# Reshaping a nanobody interface with TusB

The target is sulfurtransferase complex subunit TusB from unclassified Candidatus Rokubacteria.

Target sequence: MPHVLHLFKAPVPSHALSVIRRQSREPDTTLTVVLMQGAEIPPLPSGVRVQRLAEESSLPGADILTYADLLDLIFSADQVISW

Starting nanobody, numbered sequentially rather than by an antibody scheme: QVQLVESGGGLVQAGGSLRLSCAASGLDVSKYIMAWFRRAPGKEREFVAAITPVEDRTYYADSVKGRFTISRDHAKNTVSLQMNSLRPEDTAVYYCAATLPFPTSLLERPEYYDYWGQGTRVTVSA

Backbone model:
């Protein structure tokens, strides 16, 4: 089952949103979006996993990735797309 | 089709040891967060241990820390739980679980795991 990982820094390009929306309609594809360095993204279709990377000043949080968590995601993904 | 199958449960006296194994098919254990949960009679499912893909980082519930060890065997595509110094309160059905990586602050939450085995029963007698 394909796992596609999208990485964003600010600013988030508008054409990336079109790509993600198209991919979200593909059957059997798992999408994860990681937001870095203050990137913001509008709401995405249901089923797209959206997570934020901790910054040096960030406090631990329930849905905040550590750097080690990000490496796990990169290792496990079938495609990594950096914007 | 993902399938997780636990084995190695049984009856053991307090102070004894058991080794549980979880055989995976349809997924590569090296790419998943793999975990053990347990359910004692009349209780909710509780986290026991987890291991992450990169660098095999391990996490343990306080109640088992120092007594249980989670490990991964890439060649056999299995995850194991070595349980030492067993106590009657370790009596439970033990479940293997798997999910793609997610924030490790949430590892203890069973609702974040996508795949589950059927469980193996462990009974520790006094």
């Amino acid at each position: 089952m394909p796992h596609v990982l999208h990485l964003f820094k600010a600013p988030v390009p508008s054409h990336a949103l079109s790509v993600i929306r198209r991919q979200s309609r593909e059957p059997d594809t798992t999408l994860t979006v990681v937001l870095m360095q203050g990137a913001e993204i509008p709401p995405l279709p249901s089923g797209v996993r959206v997570q934020r990377l901790a910054e040096e000043s960030s406090l631990p949080g329930a849905d905040i990735l550590t750097y080690a968590d990000l490496l796990d995601l990169i290792f496990s993904a079938d495609q990594v797309i950096s914007w | 089709q993902v399938q997780l199958v636990e084995s190695g449960g049984g009856l053991v006296q307090a102070g004894g040891s058991l080794r549980l194994s979880c055989a995976a098919s349809g997924l590569d254990v090296s790419k998943y967060i793999m975990a053990w949960f347990r359910r004692a009679p009349g209780k909710e499912r509780e986290f026991v241990a987890a291991i992450t893909p990169v660098e095999d980082r391990t996490y343990y519930a306080d109640s088992v820390k120092g007594r249980f060890t989670i490990s991964r065997d890439h060649a056999k595509n299995t995850v194991s739980l070595q349980m030492n110094s067993l106590r009657p309160e370790d009596t439970a059905v033990y479940y293997c679980a798997a999910t793609l990586p997610f924030p490790t602050s949430l590892l203890e939450r069973p609702e974040y795991y996508d795949y589950w085995g059927q469980g193996t029963r462990v009974t520790v007698s006094a």

Every verdict on binding here is computed from predicted structures, with nothing measured.

## CDR2 and the acidic helix

The first trial makes two substitutions in the binder's CDR2, T52F and P53Y, and is predicted to be very harmful. In the starting design, Pro53 rests against target Asp72, while Thr52 only grazes it. The variant cannot be placed on the target with confidence, so its contacts are unknown, though two adjacent aromatic rings may crowd the loop. The starting design remains the reference, the best design so far, on which each trial is built and against which it is judged.

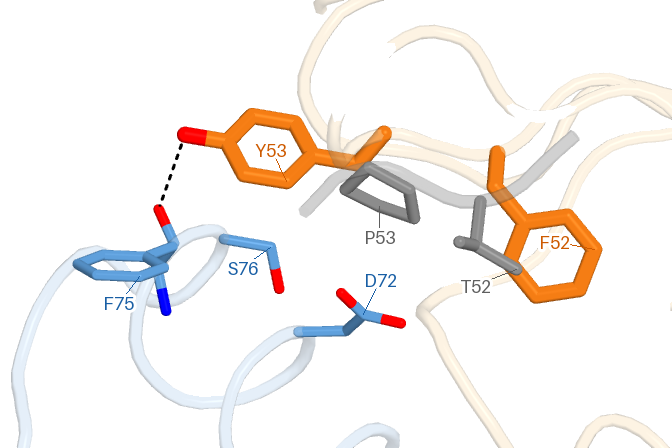
P53Y and T52F with target Asp72, Phe75 and Ser76, showing old side chains in gray, new ones in orange and target residues in blue. Throughout, dashed lines are the polar contacts of just the one model drawn; the text counts only contacts that most of the models share.

Pairing R57K with F102I is also predicted to be very harmful. Binder Arg57 lies against target Ala68 and forms salt bridges with Asp69 and Asp72, whereas binder Phe102 makes only glancing contact. No reliable pose emerges. Lysine keeps the positive charge, but may not span two carboxylates as arginine's broad guanidinium group can.

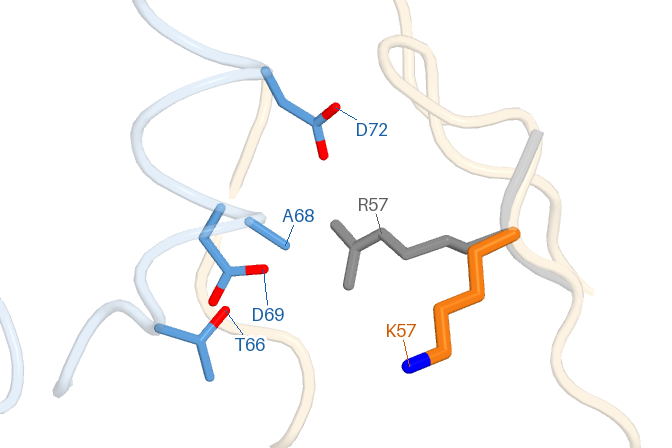
R57K, laid onto the earlier design's pose, with target Thr66, Ala68, Asp69 and Asp72.

## The loop prolines and their neighbors

S30Y, P103Y and L106Y together are predicted to be harmful. In the reference, binder Pro103 fits against target Gln51, Asp63, Ile64 and Leu65, binder Leu106 meets target Ala62, and binder Ser30 skims target Phe75. The tyrosines have no dependable placement. They may be too bulky here, but no single one can be blamed.

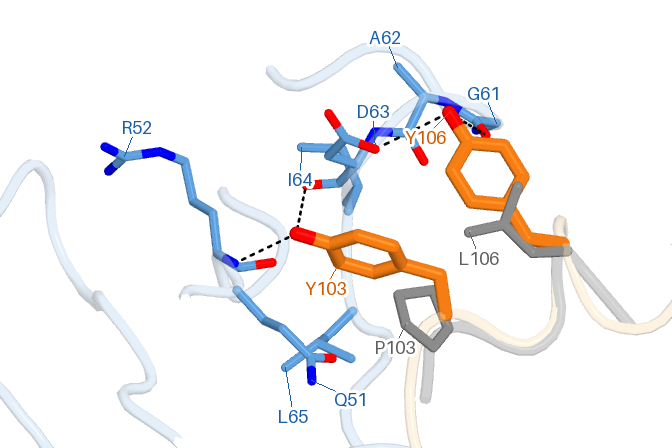
P103Y and L106Y with target Gln51, Arg52 and Gly61 through Leu65.

The next trial combines P101D with P103S, and the prediction is again harmful. Binder Pro101 contacts target Asp72, Leu73 and Ser76, and its backbone hydrogen-bonds to target Arg49. The new arrangement is uncertain. Removing two prolines could loosen CDR3, and an aspartate near target Asp72 could be repelled.

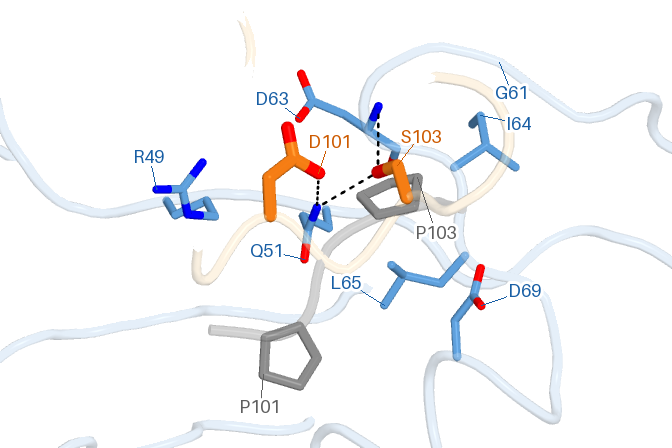
P103S and P101D with target Arg49, Gln51, Asp63, Ile64, Leu65 and Asp69.

Introducing asparagines through V54N, R57N and P103N is predicted to be harmful. Binder Val54 leans on target Asp72 and Phe75, with a backbone hydrogen bond to the aspartate. Although the variant's contacts are unresolved, neutral, polar asparagine cannot reproduce arginine's salt bridges and is probably a poor stand-in for nonpolar valine or proline.

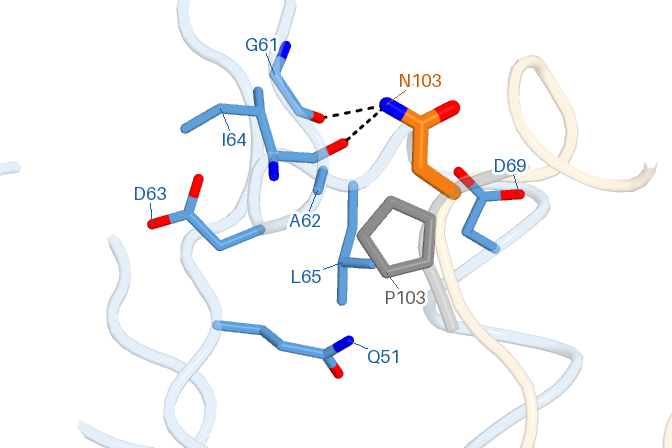
P103N with target Gln51, Gly61 through Leu65, and Asp69.

P53R alone is predicted to be harmful. The binder's proline sits against target Asp72, so a salt bridge might seem within reach, yet the arginine variant finds no convincing pose. A nearby opposite charge is apparently not enough, perhaps because the long side chain cannot approach it at a useful angle.

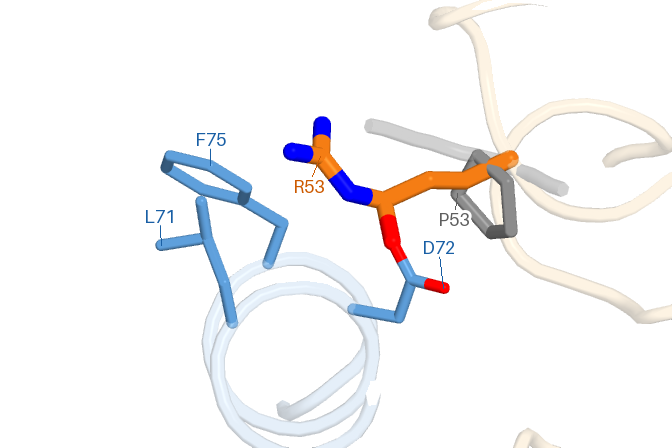
P53R with target Leu71, Asp72 and Phe75.

## Polar contacts around target Asp69 and Asp72

With P101K and T104N, the predicted effect is very harmful. Binder Thr104 touches target Asp69 and hydrogen-bonds to it through both backbone and side chain. The variant's position is unclear, but asparagine may misalign those bonds, while lysine removes the ring that constrains the binder's backbone at position 101.

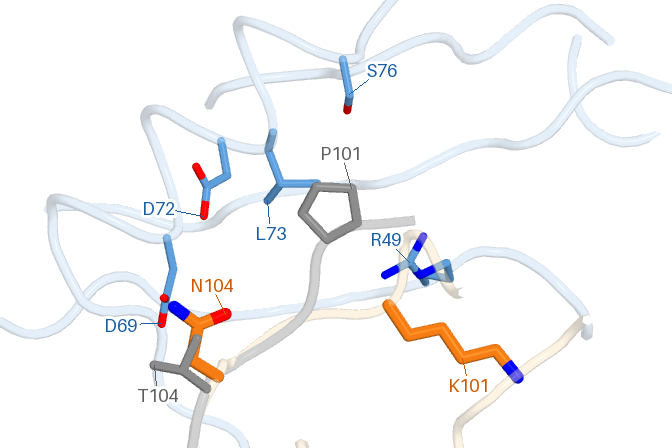
P101K and T104N, laid onto the earlier design's pose, with target Arg49, Asp69, Asp72, Leu73 and Ser76.

A trial of R57Y, P103W and T104S is likewise predicted to be very harmful, and yields no trustworthy complex. Tyrosine lacks the charge that pairs binder Arg57 with the target's aspartates, and tryptophan may not fit where binder Pro103 sits. Serine keeps threonine's hydroxyl and is chemically the mildest of the three substitutions.

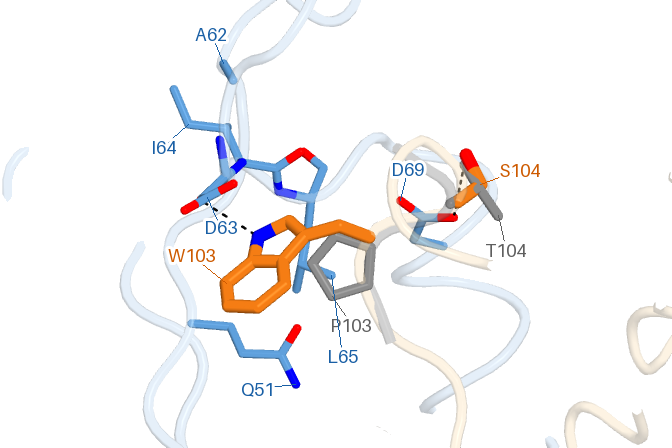
P103W and T104S with target Gln51, Ala62 through Leu65, and Asp69.

T52Y with V54H is predicted to be very harmful too. Both original binder residues are compact and lie near target Asp72, with Val54 also reaching target Phe75. Larger rings might displace the backbone that bonds to the aspartate, though without a credible pose this remains a guess.

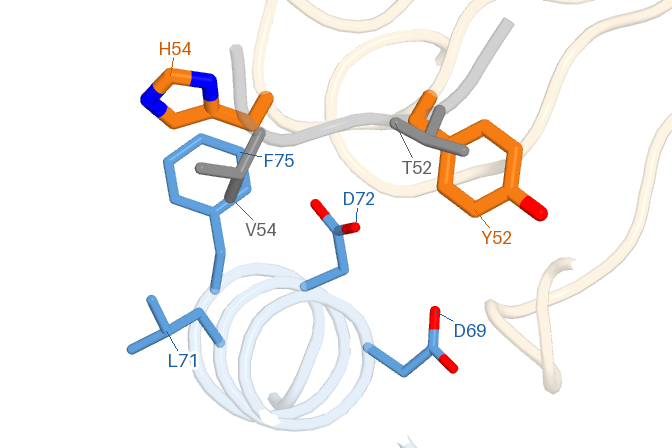
V54H and T52Y with target Asp69, Leu71, Asp72 and Phe75.

Combining S30G, T104P and S105A comes out as very harmful in the prediction. In the reference, binder Thr104 bonds to target Asp69, and binder Ser105 to the backbone of target Gly61 and Ala62. The new contacts cannot be assigned, but the chemistry suggests a cause: proline has neither a backbone NH nor a hydroxyl, and alanine's side chain cannot hydrogen-bond.

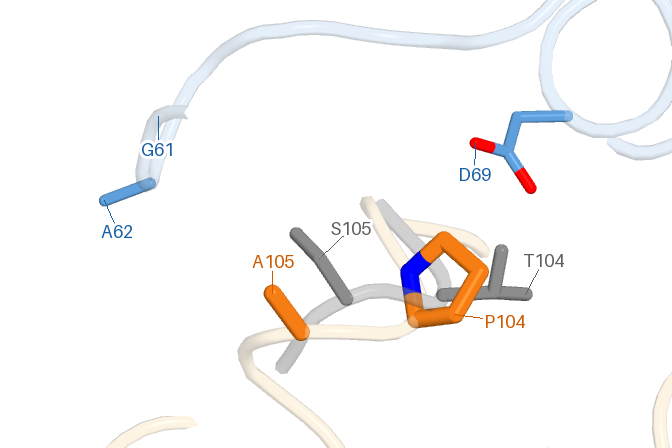
T104P and S105A with target Gly61, Ala62 and Asp69.

## Binder positions 53 and 100

The set P53L, R57A and L100Y is predicted to be harmful. Binder Leu53 reaches beyond target Asp72 to Phe75 and Ser76. Binder Tyr100 keeps leucine's contacts with target His3 and Thr30 and adds hydrogen bonds to target Met1 and Arg49, while binder Thr99 also bonds to that arginine. However, binder Ala57 loses all steady contact, including both salt bridges, and Thr104 no longer presses against target Asp69. These losses appear to outweigh the gains.

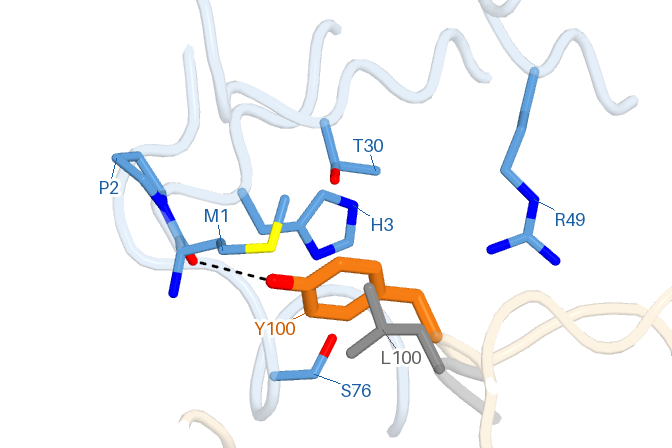
L100Y with target Met1, Pro2, His3, Thr30, Arg49 and Ser76.

On its own, P53L is predicted to be helpful, and this variant becomes the reference. Leucine again covers target Asp72, Phe75 and Ser76, plausibly burying more surface than proline. Elsewhere, binder Lys31 gains a salt bridge with target Asp78, while binder Val54 lets go of target Phe75. Isolating the substitution suggests that the previous trial's harm came from its companions.

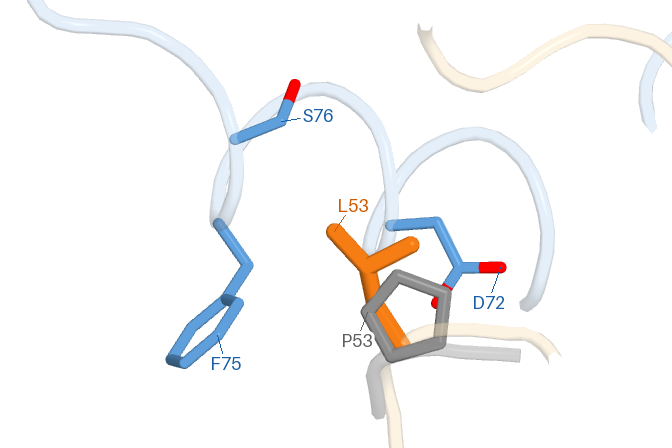
P53L with target Asp72, Phe75 and Ser76.

Applying L53I, L100N and S105M to this reference is predicted to be harmful. Binder Ile53, branching closer to the backbone, touches only target Asp72, although binder Val54 regains target Phe75. Binder Asn100 retains target His3 but loses Thr30 and a backbone bond to Arg49. Binder Met105 trades a hydrogen bond to target Ala62 for contact with Gly61, and binder Thr104 loses its packing against target Asp69. Any of these losses could contribute.

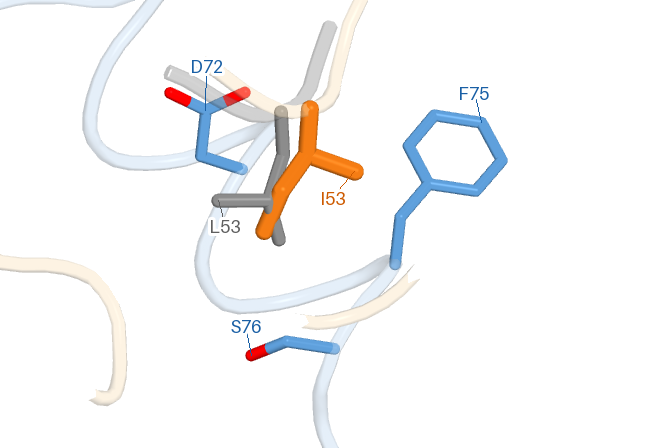
L53I with target Asp72, Phe75 and Ser76.

## The middle of CDR3

F102I with T104S is predicted to be helpful, and both join Leu53 in the reference. Binder Ile102 brushes target Arg49, Gln51, Leu65 and Asp69 as lightly as phenylalanine does. Binder Ser104 keeps both hydrogen bonds to target Asp69 without threonine's packing, so the contacts do not explain the gain. Each substitution appeared earlier in a very harmful combination, which casts suspicion on its partners there, notably R57K.

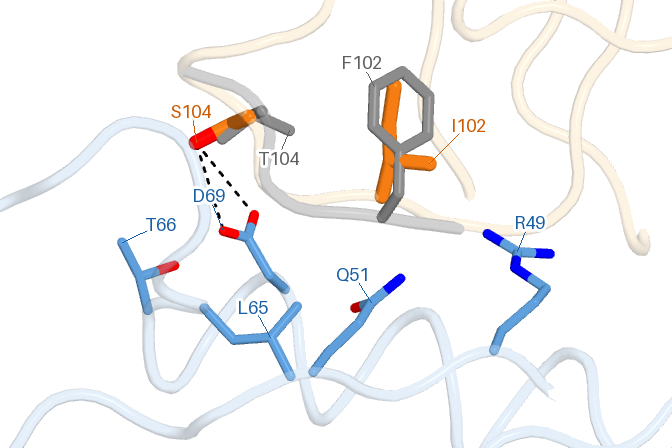
T104S and F102I with target Arg49, Gln51, Leu65, Thr66 and Asp69.

For K31Y, P101M and P103L, the predicted result is very harmful. Tyrosine cannot keep binder Lys31's salt bridge with target Asp78, and the prolines that meet the target's helix and its Asp63 to Leu65 stretch are both gone. No clear binding mode remains, which again fits a role for those prolines in shaping CDR3.

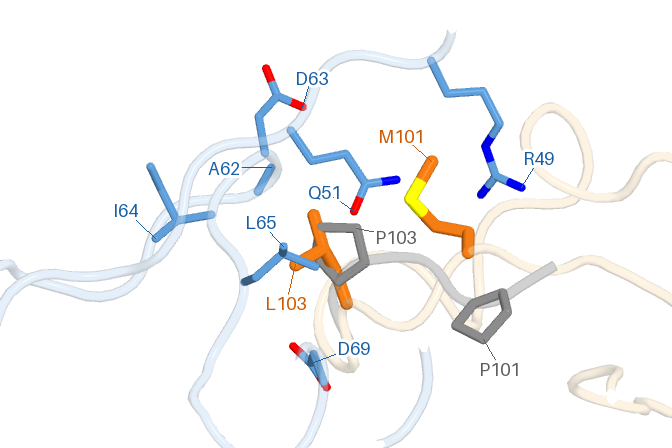
P103L and P101M, laid onto the earlier design's pose, with target Arg49, Gln51, Ala62 through Leu65, and Asp69.

S104R and S105V together are predicted to be harmful. Binder Arg104 hardly reaches target Asp69, where serine makes two hydrogen bonds. Binder Val105 rests on target Ala62 but gives up serine's bonds to the backbone of Gly61 and Ala62. Small, well-placed hydroxyls seem to suit this surface better than added charge or nonpolar bulk.

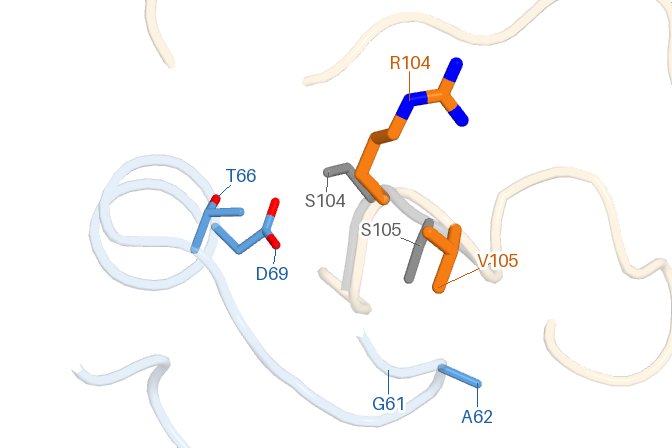
S105V and S104R with target Gly61, Ala62, Thr66 and Asp69.

## CDR2 along the target helix

Making L53P, E55L and E108V is predicted to be helpful, and all three are carried forward. Binder Glu55 has no stable contact, whereas Leu55 lies against target Ala68, Leu71 and Asp72 and bonds to that aspartate through its backbone. The restored Pro53 touches target Asp72 and Ser76, giving up Phe75 and a backbone bond to Asp72. Binder position 108 stays out of steady contact.

Nearby, binder Thr52 gains a hydrogen bond to target Asp72. Binder Val54 exchanges target Leu71 for Ser76, which binder Lys31 and Pro101 release. Leucine's new packing is a plausible source of the benefit, as is removing negative charge from a binder facing an acidic helix, but the trial separates neither.

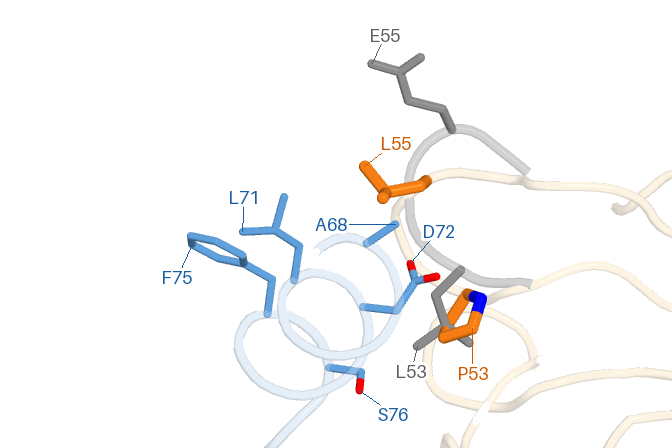
L53P and E55L with target Ala68, Leu71, Asp72, Phe75 and Ser76.

## The whole interface

This variant is the best overall, differing from the start by E55L, F102I, T104S and E108V. It is predicted to bind far better than the starting design, with moderate confidence in the modelled interface.

Final sequence: QVQLVESGGGLVQAGGSLRLSCAASGLDVSKYIMAWFRRAPGKEREFVAAITPVLDRTYYADSVKGRFTISRDHAKNTVSLQMNSLRPEDTAVYYCAATLPIPSSLLVRPEYYDYWGQGTRVTVSA

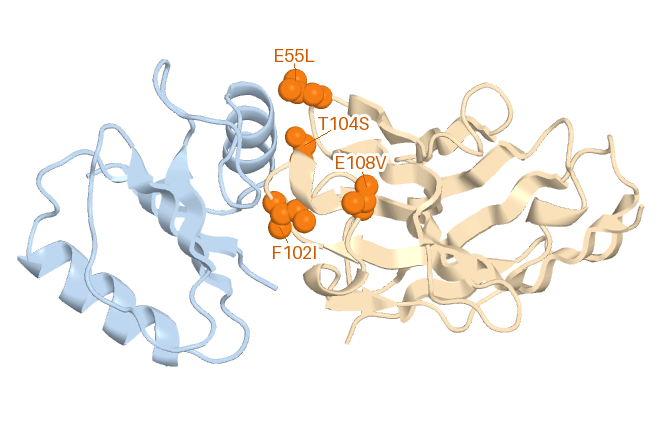
The final complex, with the target in pale blue, the binder in pale orange and side chains that differ from the start as orange spheres.

The predictions favor a binder organized around target Asp69 and Asp72. In the binder's CDR2, that means Arg57 bridging both acids, a small Thr52, and nonpolar Val54 and Leu55 lying along the helix with their backbones bonded to it. Position 53 accepts proline or leucine. In CDR3, they favor Pro101 and Pro103 for close packing, and small hydroxyl residues at 104 and 105 for target Asp69 and the backbone around Ala62. At the edges, binder Leu100 covers target His3 and Thr30, while binder Lys31 and Asp114 pair with target Asp78 and Arg49, respectively.

The predictions disfavor arginine at binder position 53. They also argue against aromatic rings at 52, replacing Arg57 or either of those CDR3 prolines, and removing the hydroxyls at 104 and 105, although these warnings rest on substitutions tested in combination.